# Mutating a minibinder against a fibronectin type III-like domain

The target, a fibronectin type III-like domain-containing protein from Pseudomonadota: MEARGSQLTASFEVENTGPREGAAVPQLYITLPDGHATPLRLIGWQKLTLKPGEKRSVQVVAEPRTLADFDAKARRWTIAAGTYHVQLARSASEPVQTAQVTLQAAQLP

The starting binder, 66 residues long: SDSSKNYRFFVVFQAGGEIDVAVSPGVTEKMAKRFVKRMDVSEKDKKRILKKLKKRIKELKEEAKQ

Co-folded model of the target and the binder:
């Protein structure tokens, strides 16, 4: 049984370029491609305390179900094909970076 | 406001063989190469990821000139 093709992994590199030690709390949110009016979905986050000049690599993994909606007609959890807008943010109201990920359609087991 | 400018970062997204990336202003090819070299992925995927990162870095530089 293979479902790894539906898992979204976000690998980050973060650098503190400022003069003070501080915390960064990168948060990943997505918006589904079919124009859902639902709020952003939080798919992962990390808290990082970085010294000046420090770089940190971290990984956030979104489970396939987090990307999916239930298709009542097919009676299965499905990931819709299309462009997902991914927002890297400090909070839901403080976006830092927005990107796009194009995913293929998939049905979960 | 200026605390958000004290961090630069990029992200590599991977799903089902699909790869895409996002970069913040200030990210350099050197930073991208160093990170990709250490990723636990195939050499084929490292090349794909680095190519996309370089493209996004170049795109940001072009946008900054406008």
């Amino acid at each position: 049984m293979e479902a790894r093709g539906s898992q979204l992994t976000a690998s980050f590199e973060v650098e503190n370029t400022g003069p003070r030690e501080g915390a960064a709390v990168p948060q990943l949110y997505i918006t589904l491609p079919d124009g859902h009016a639902t709020p952003l979905r939080l798919i992962g986050w990390q808290k990082l305390t970085l010294k000046p000049g420090e770089k940190r690599s971290v990984q956030v993994v979104a489970e396939p179900r987090t990307l999916a909606d239930f298709d009542a007609k097919a009676r299965r959890w499905t990931i819709a094909a299309g462009t997902y807008h991914v927002q890297l943010a400090r909070s839901a109201s403080e976006p830092v970076q927005t990107a796009q990920v194009t995913l293929q359609a998939a049905q979960l087991p | 406001s200026d605390s958000s400018k004290n961090y630069r970062f990029f992200v590599v997204f991977q799903a089902g063989g699909e790869i895409d990336v996002a970069v913040s202003p200030g990210v350099t090819e050197k930073m991208a190469k160093r990170f990709v070299k250490r990723m636990d992925v195939s050499e084929k995927d490292k090349k794909r990821i680095l190519k996309k990162l370089k493209k996004r870095i170049k795109e940001l530089k072009e946008e900054a000139k406008q």

All structures here were computed, and the effects on binding, however believable, were predicted rather than measured.

The site consisted mostly of β-strands. The binder's first strand paired with the target's edge from Thr9 to Glu15, and its side chains reached a hydrophobic surface including target Leu8, Phe12, Val86, Leu88 and Val101. Its N-terminal loop lay near target Thr17 and Arg90. Each mutant was built from, and compared with, the best design so far, called the incumbent.

## F10L and V21I

Binder Phe10, in the first strand, lay against target Glu13 and shared a backbone hydrogen bond with it. Val21, in the second, only grazed target Ala99. The pair was predicted to be harmless but no improvement, so the incumbent stayed. Leu10 kept the backbone bond, which needs no aromatic ring, and Ile21 remained peripheral.

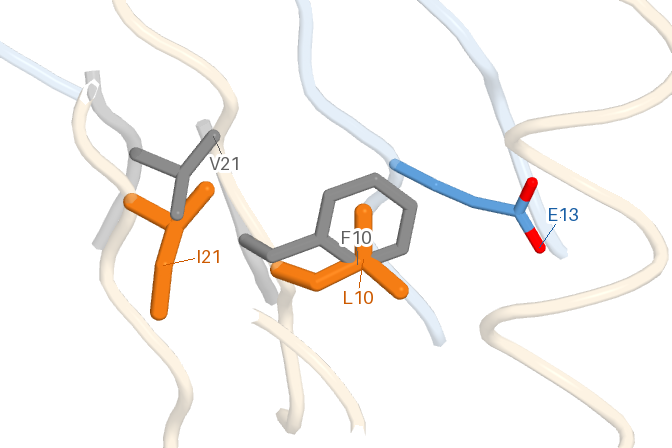
The F10L and V21I mutant near target Glu13, with old side chains gray, new ones orange and target residues blue. Each close-up shows one of several predicted models, with close polar atoms joined by dashes; the text goes by what most predictions agree on, which may be fewer bonds.

## E18N and A22N

On the binder's second strand, Glu18 rested against target Gln104, while Ala22 brushed target Gln97 and Ala99. This mutant ranked far worse. Asn18 scarcely reached Gln104, Asn22 met Ala99, and the binder moved, breaking its Asn6 hydrogen bonds to target Thr17 and Gly18. Either substitution could have been responsible.

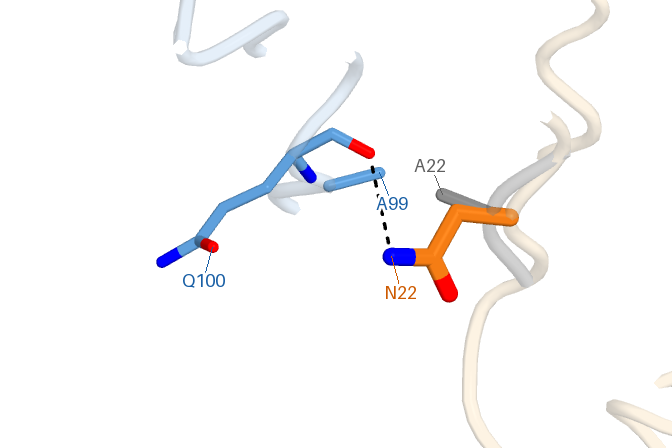
A22N beside target Ala99 and Gln100, with the old binder superimposed.

## F10L and D40N

The mutation of binder Phe10, the partner of target Glu13, was now combined with one at Asp40, a loop residue without lasting target contact. The calculation favored the pair, which became the incumbent. Leu10 preserved both interactions with Glu13, and Asn40 stayed out of contact. Removing a negative charge may have helped, but the contacts did not explain the gain.

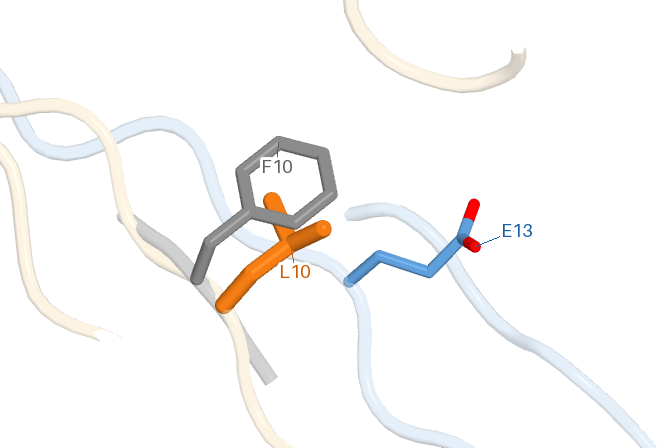
F10L beside target Glu13.

## R8K and R38K

Binder Arg8, just before the first strand, touched target Glu15 and Thr17, holding Glu15 by a salt bridge and a backbone bond. Arg38, in the first helix, only skimmed target Glu13. The ranking hardly moved, and neither mutation was kept. Lys8 retained the backbone bond but lost the bridge, while Lys38 formed one with Glu13.

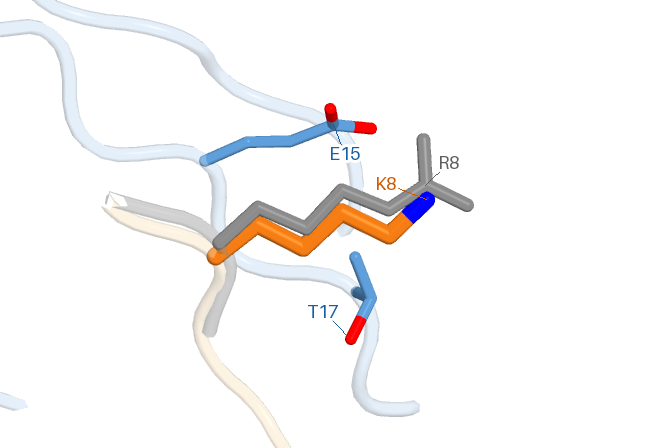
R8K with target Glu15 and Thr17.

## G16I and A22R

Binder Gly16, in the turn between the strands, made a backbone bond with target Arg4, and Ala22 sat against target Gln97. The predicted loss was large, and no reliable binding arrangement emerged. A branched residue may have strained a turn suited to glycine, or arginine may have crowded the second strand.

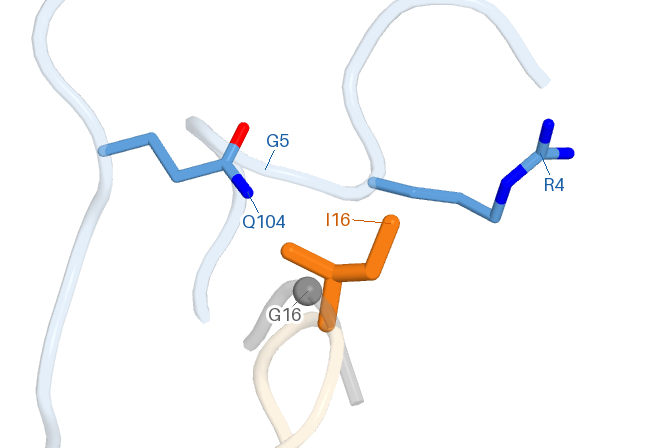
G16I near target Arg4, Gly5 and Gln104.

## F13Y

Binder Phe13 projected from the first strand among target Leu8, Ala10, Leu28, Val86 and Ala99. Adding a hydroxyl was predicted to be helpful, and this mutant took over as incumbent. Tyr13 kept those neighbors, reached target Gln87 and hydrogen-bonded to the backbone of target Leu88. The gain probably came from securing a polar partner without sacrificing the ring's hydrophobic contacts.

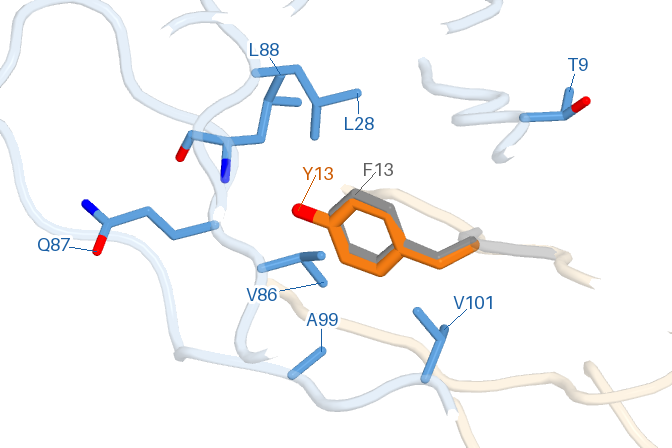
F13Y among target Leu28, Val86, Gln87, Leu88 and Ala99.

## V11Q and Q14H

In the binder's first strand, Val11 touched target Ala10, Phe12 and Leu88, and Gln14 paired with the backbone of target Thr9. The calculation disfavored this mutant. His14 maintained the pairing, but Gln11 lost Ala10, and binder Tyr13 lost its bond to Leu88. A polar amide may have suited this greasy surface poorly, although histidine could also have contributed.

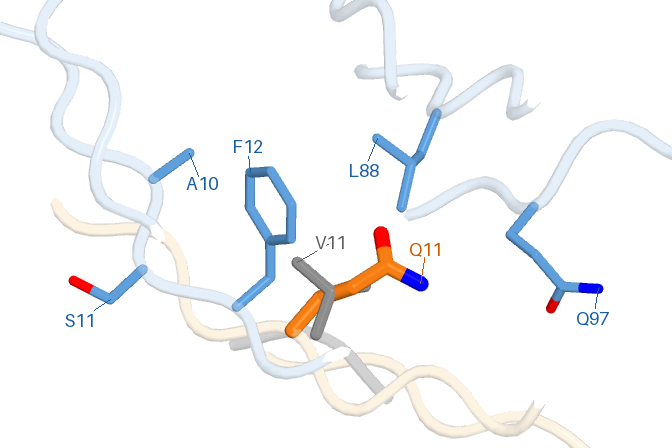
V11Q near target Ala10, Phe12 and Leu88.

## R8G and A22Y

Binder Arg8 supplied its salt bridge and backbone bond to target Glu15, while Ala22 adjoined target Gln97. Replacing both was predicted to be very harmful. Gly8 lost both bonds, Tyr22 still met Gln97, and the binder repositioned. Glycine may have loosened the approach to the strand, though this was also another failed pair with a larger residue at position 22.

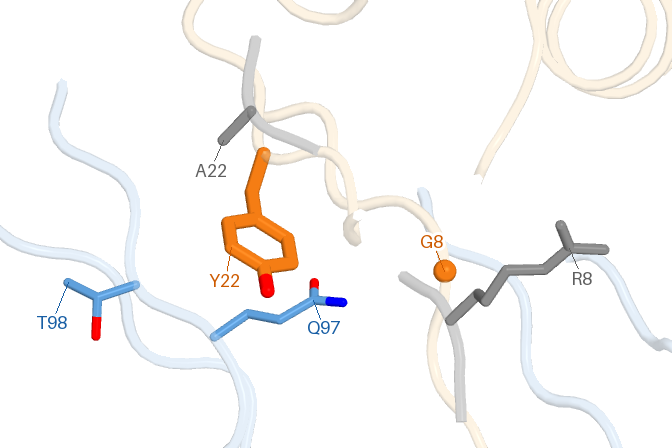
R8G and A22Y near target Gln97 and Thr98, with the old binder superimposed.

## R38K

Binder Arg38, on the first helix, had no persistent target contact in the incumbent. Changed alone, it left the ranking essentially level, and arginine stayed. Lys38 again formed a salt bridge with target Glu13. Exposed ion pairs often yield little, because water already solvates both charges well.

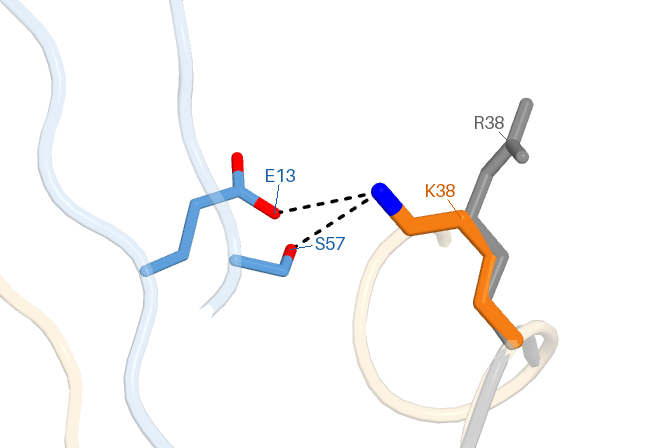
R38K with target Glu13 and Ser57.

## Q14T and K61E

Binder Gln14 ended the first strand with a backbone bond to target Thr9, whereas Lys61, in the second helix, made no sustained contact. The mutant ranked better and became the incumbent. Thr14 now nestled against target Val101 and Leu103, while Glu61 remained off the interface.

The strand pairing had slid by one residue. Binder Val11 and Tyr13 now bonded to target Ser11 and Thr9, turning binder Leu10 and Val12 toward the hydrophobic surface. Binder Ser4 took over from Asn6 at target Thr17. Threonine's preference for strands and its methyl group may have encouraged this arrangement, but the charge reversal was never tested separately.

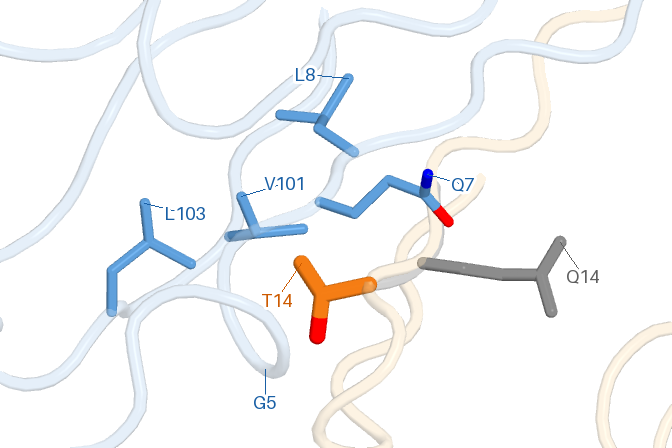
Q14T near target Leu8, Val101 and Leu103, with the old binder superimposed.

## A15Q and R38L

Binder Ala15, in the turn, touched target Gly5 and bonded to the backbone of target Gln7. Arg38 lightly brushed target Glu13, Lys55 and Ser57. A predicted loss followed. Gln15 instead reached target Met1, Ser6 and the Ala105 backbone, while Leu38 merely grazed target Gln59. The longer side chain may have displaced the turn, though the two effects could not be separated.

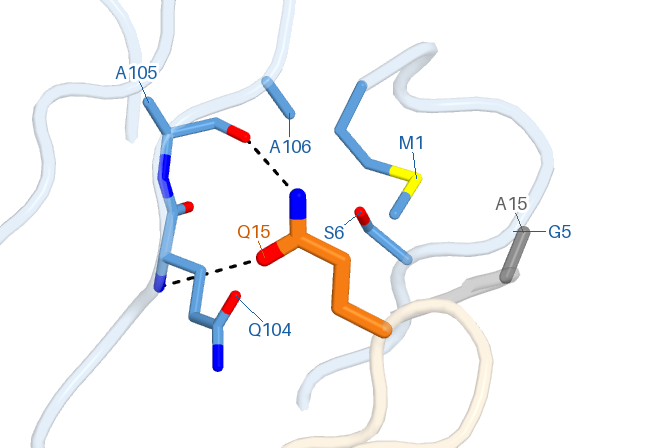
A15Q near target Met1, Ser6 and Ala105, with the old binder superimposed.

## S4R

Binder Ser4 fastened the N-terminal loop to target Thr17 through hydrogen bonds involving the backbone. Arginine was strongly disfavored by the calculation. It found no stable partner, and neighboring Lys5 left target Asn16, Gly22 and Ala24. Binder Asn6 regained Thr17, evidently without compensating.

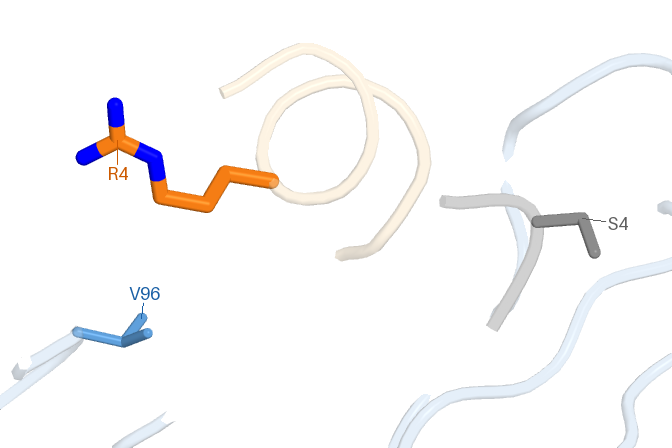
S4R near target Val96, with the old binder superimposed.

## S4K

The same serine, bonded to target Thr17, was next replaced by lysine. This mutant also ranked far worse. Lys4 made no lasting contact, and binder Lys5 lost target Asn16, Gly22 and Arg90. Both results suggested that a long, positive side chain could not hold the loop as compact serine did.

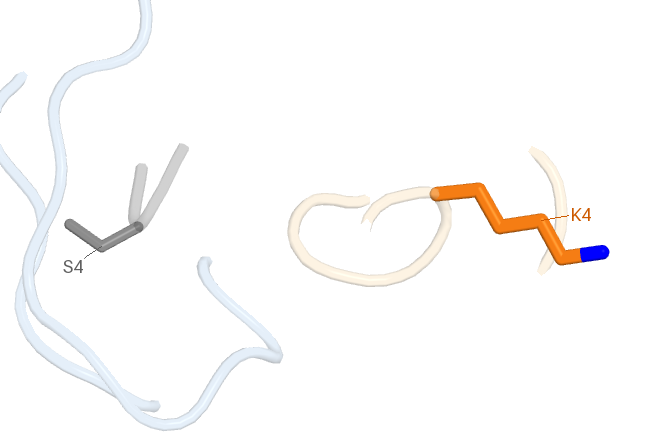
S4K with the old binder superimposed and no target residue near enough to draw.

## F9H and V11Q

Binder Phe9 made only glancing contacts, including target Phe12 and Leu88, and Val11 paired with the backbone of target Ser11. The calculation heavily disfavored the combination. His9 met target Val14, Val96 and Gln97, while Gln11 gave up its pairing and faced Phe12 and Leu88. The strand apparently slipped back toward its earlier alignment, placing polar groups against hydrophobic ones.

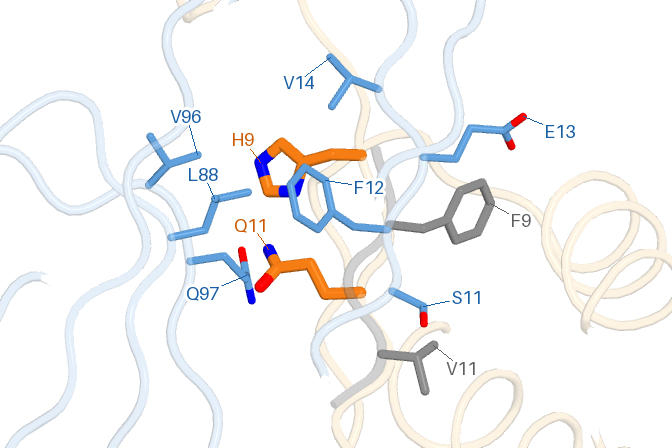
F9H and V11Q near target Phe12, Val14, Leu88 and Val96, with the old binder superimposed.

## K5R and N40L

Binder Lys5 lay along target Asn16, Gly22 and Ala24, with a backbone bond to target Arg90. Asn40 just reached target Gln59. These mutations were predicted to be harmful. Arg5 touched target Val14 and hydrogen-bonded to Asn16, Leu40 had no steady partner, and binder Leu10 lost target Leu88, Gln97 and Thr98. The bulkier guanidinium may have unsettled the alignment, though Leu40 could share the blame.

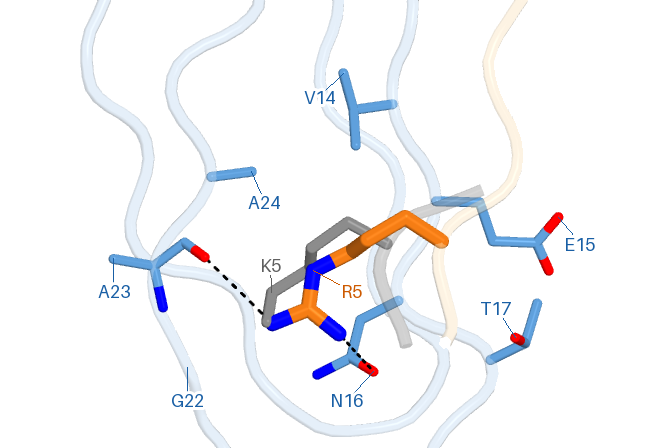
K5R near target Val14, Asn16, Gly22 and Ala24.

## E18A

Binder Glu18 leaned from the second strand onto target Val101. Shortening it brought a large predicted loss. Ala18 lost contact, and at the far end of the interface, target Thr17 switched from binder Ser4 back to Asn6. Since asparagine here had also accompanied a large loss, glutamate's length or charge probably helped position the binder.

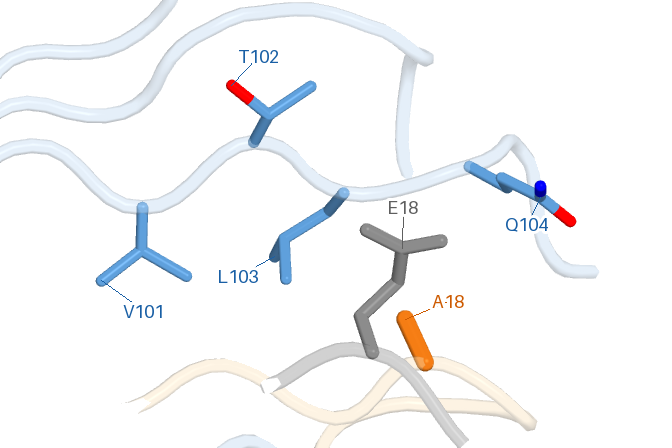
E18A near target Val101, Leu103 and Gln104.

## The resulting design

The best design carried F10L, F13Y, Q14T, D40N and K61E, and ranked far better than the start.

Its sequence: SDSSKNYRFLVVYTAGGEIDVAVSPGVTEKMAKRFVKRMNVSEKDKKRILKKLKKRIKELEEEAKQ

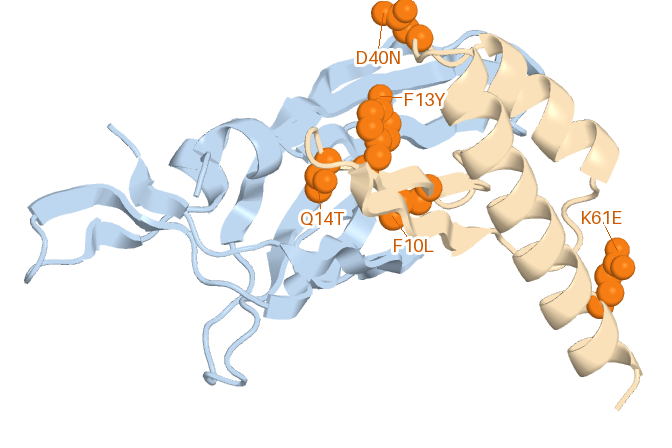
The final complex, with the target pale blue, the binder pale orange and mutated side chains as orange spheres.

## What the predictions favor

The predictions favor a binder that extends the target's sheet, with binder positions 11, 13, 15 and 16 making backbone bonds to target Ser11, Thr9, Gln7 and Gly5. Nonpolar surface belongs at binder positions 10, 12 and 14: leucine against target Phe12 and Leu88, valine against Leu8 and Val86, and threonine against Val101 and Leu103. Binder Tyr7 and Phe35 add aromatic cover. Tyrosine is preferred at 13, although its hydroxyl ended up bonding to target Gln59 instead of Leu88.

Around that core, the calculations favor compact Ser4 at target Thr17 and long Glu18 at target Val101, with binder Lys5 retained and a positive residue at 8 near target Glu15. Long cations at 4 and alanine at 18 are the clearest things to avoid. Glutamine at 11, glycine at 8 and larger residues at 15, 16 or 22 also look risky, though each was tested only alongside another mutation. A salt bridge from position 38 offers no evident predicted benefit.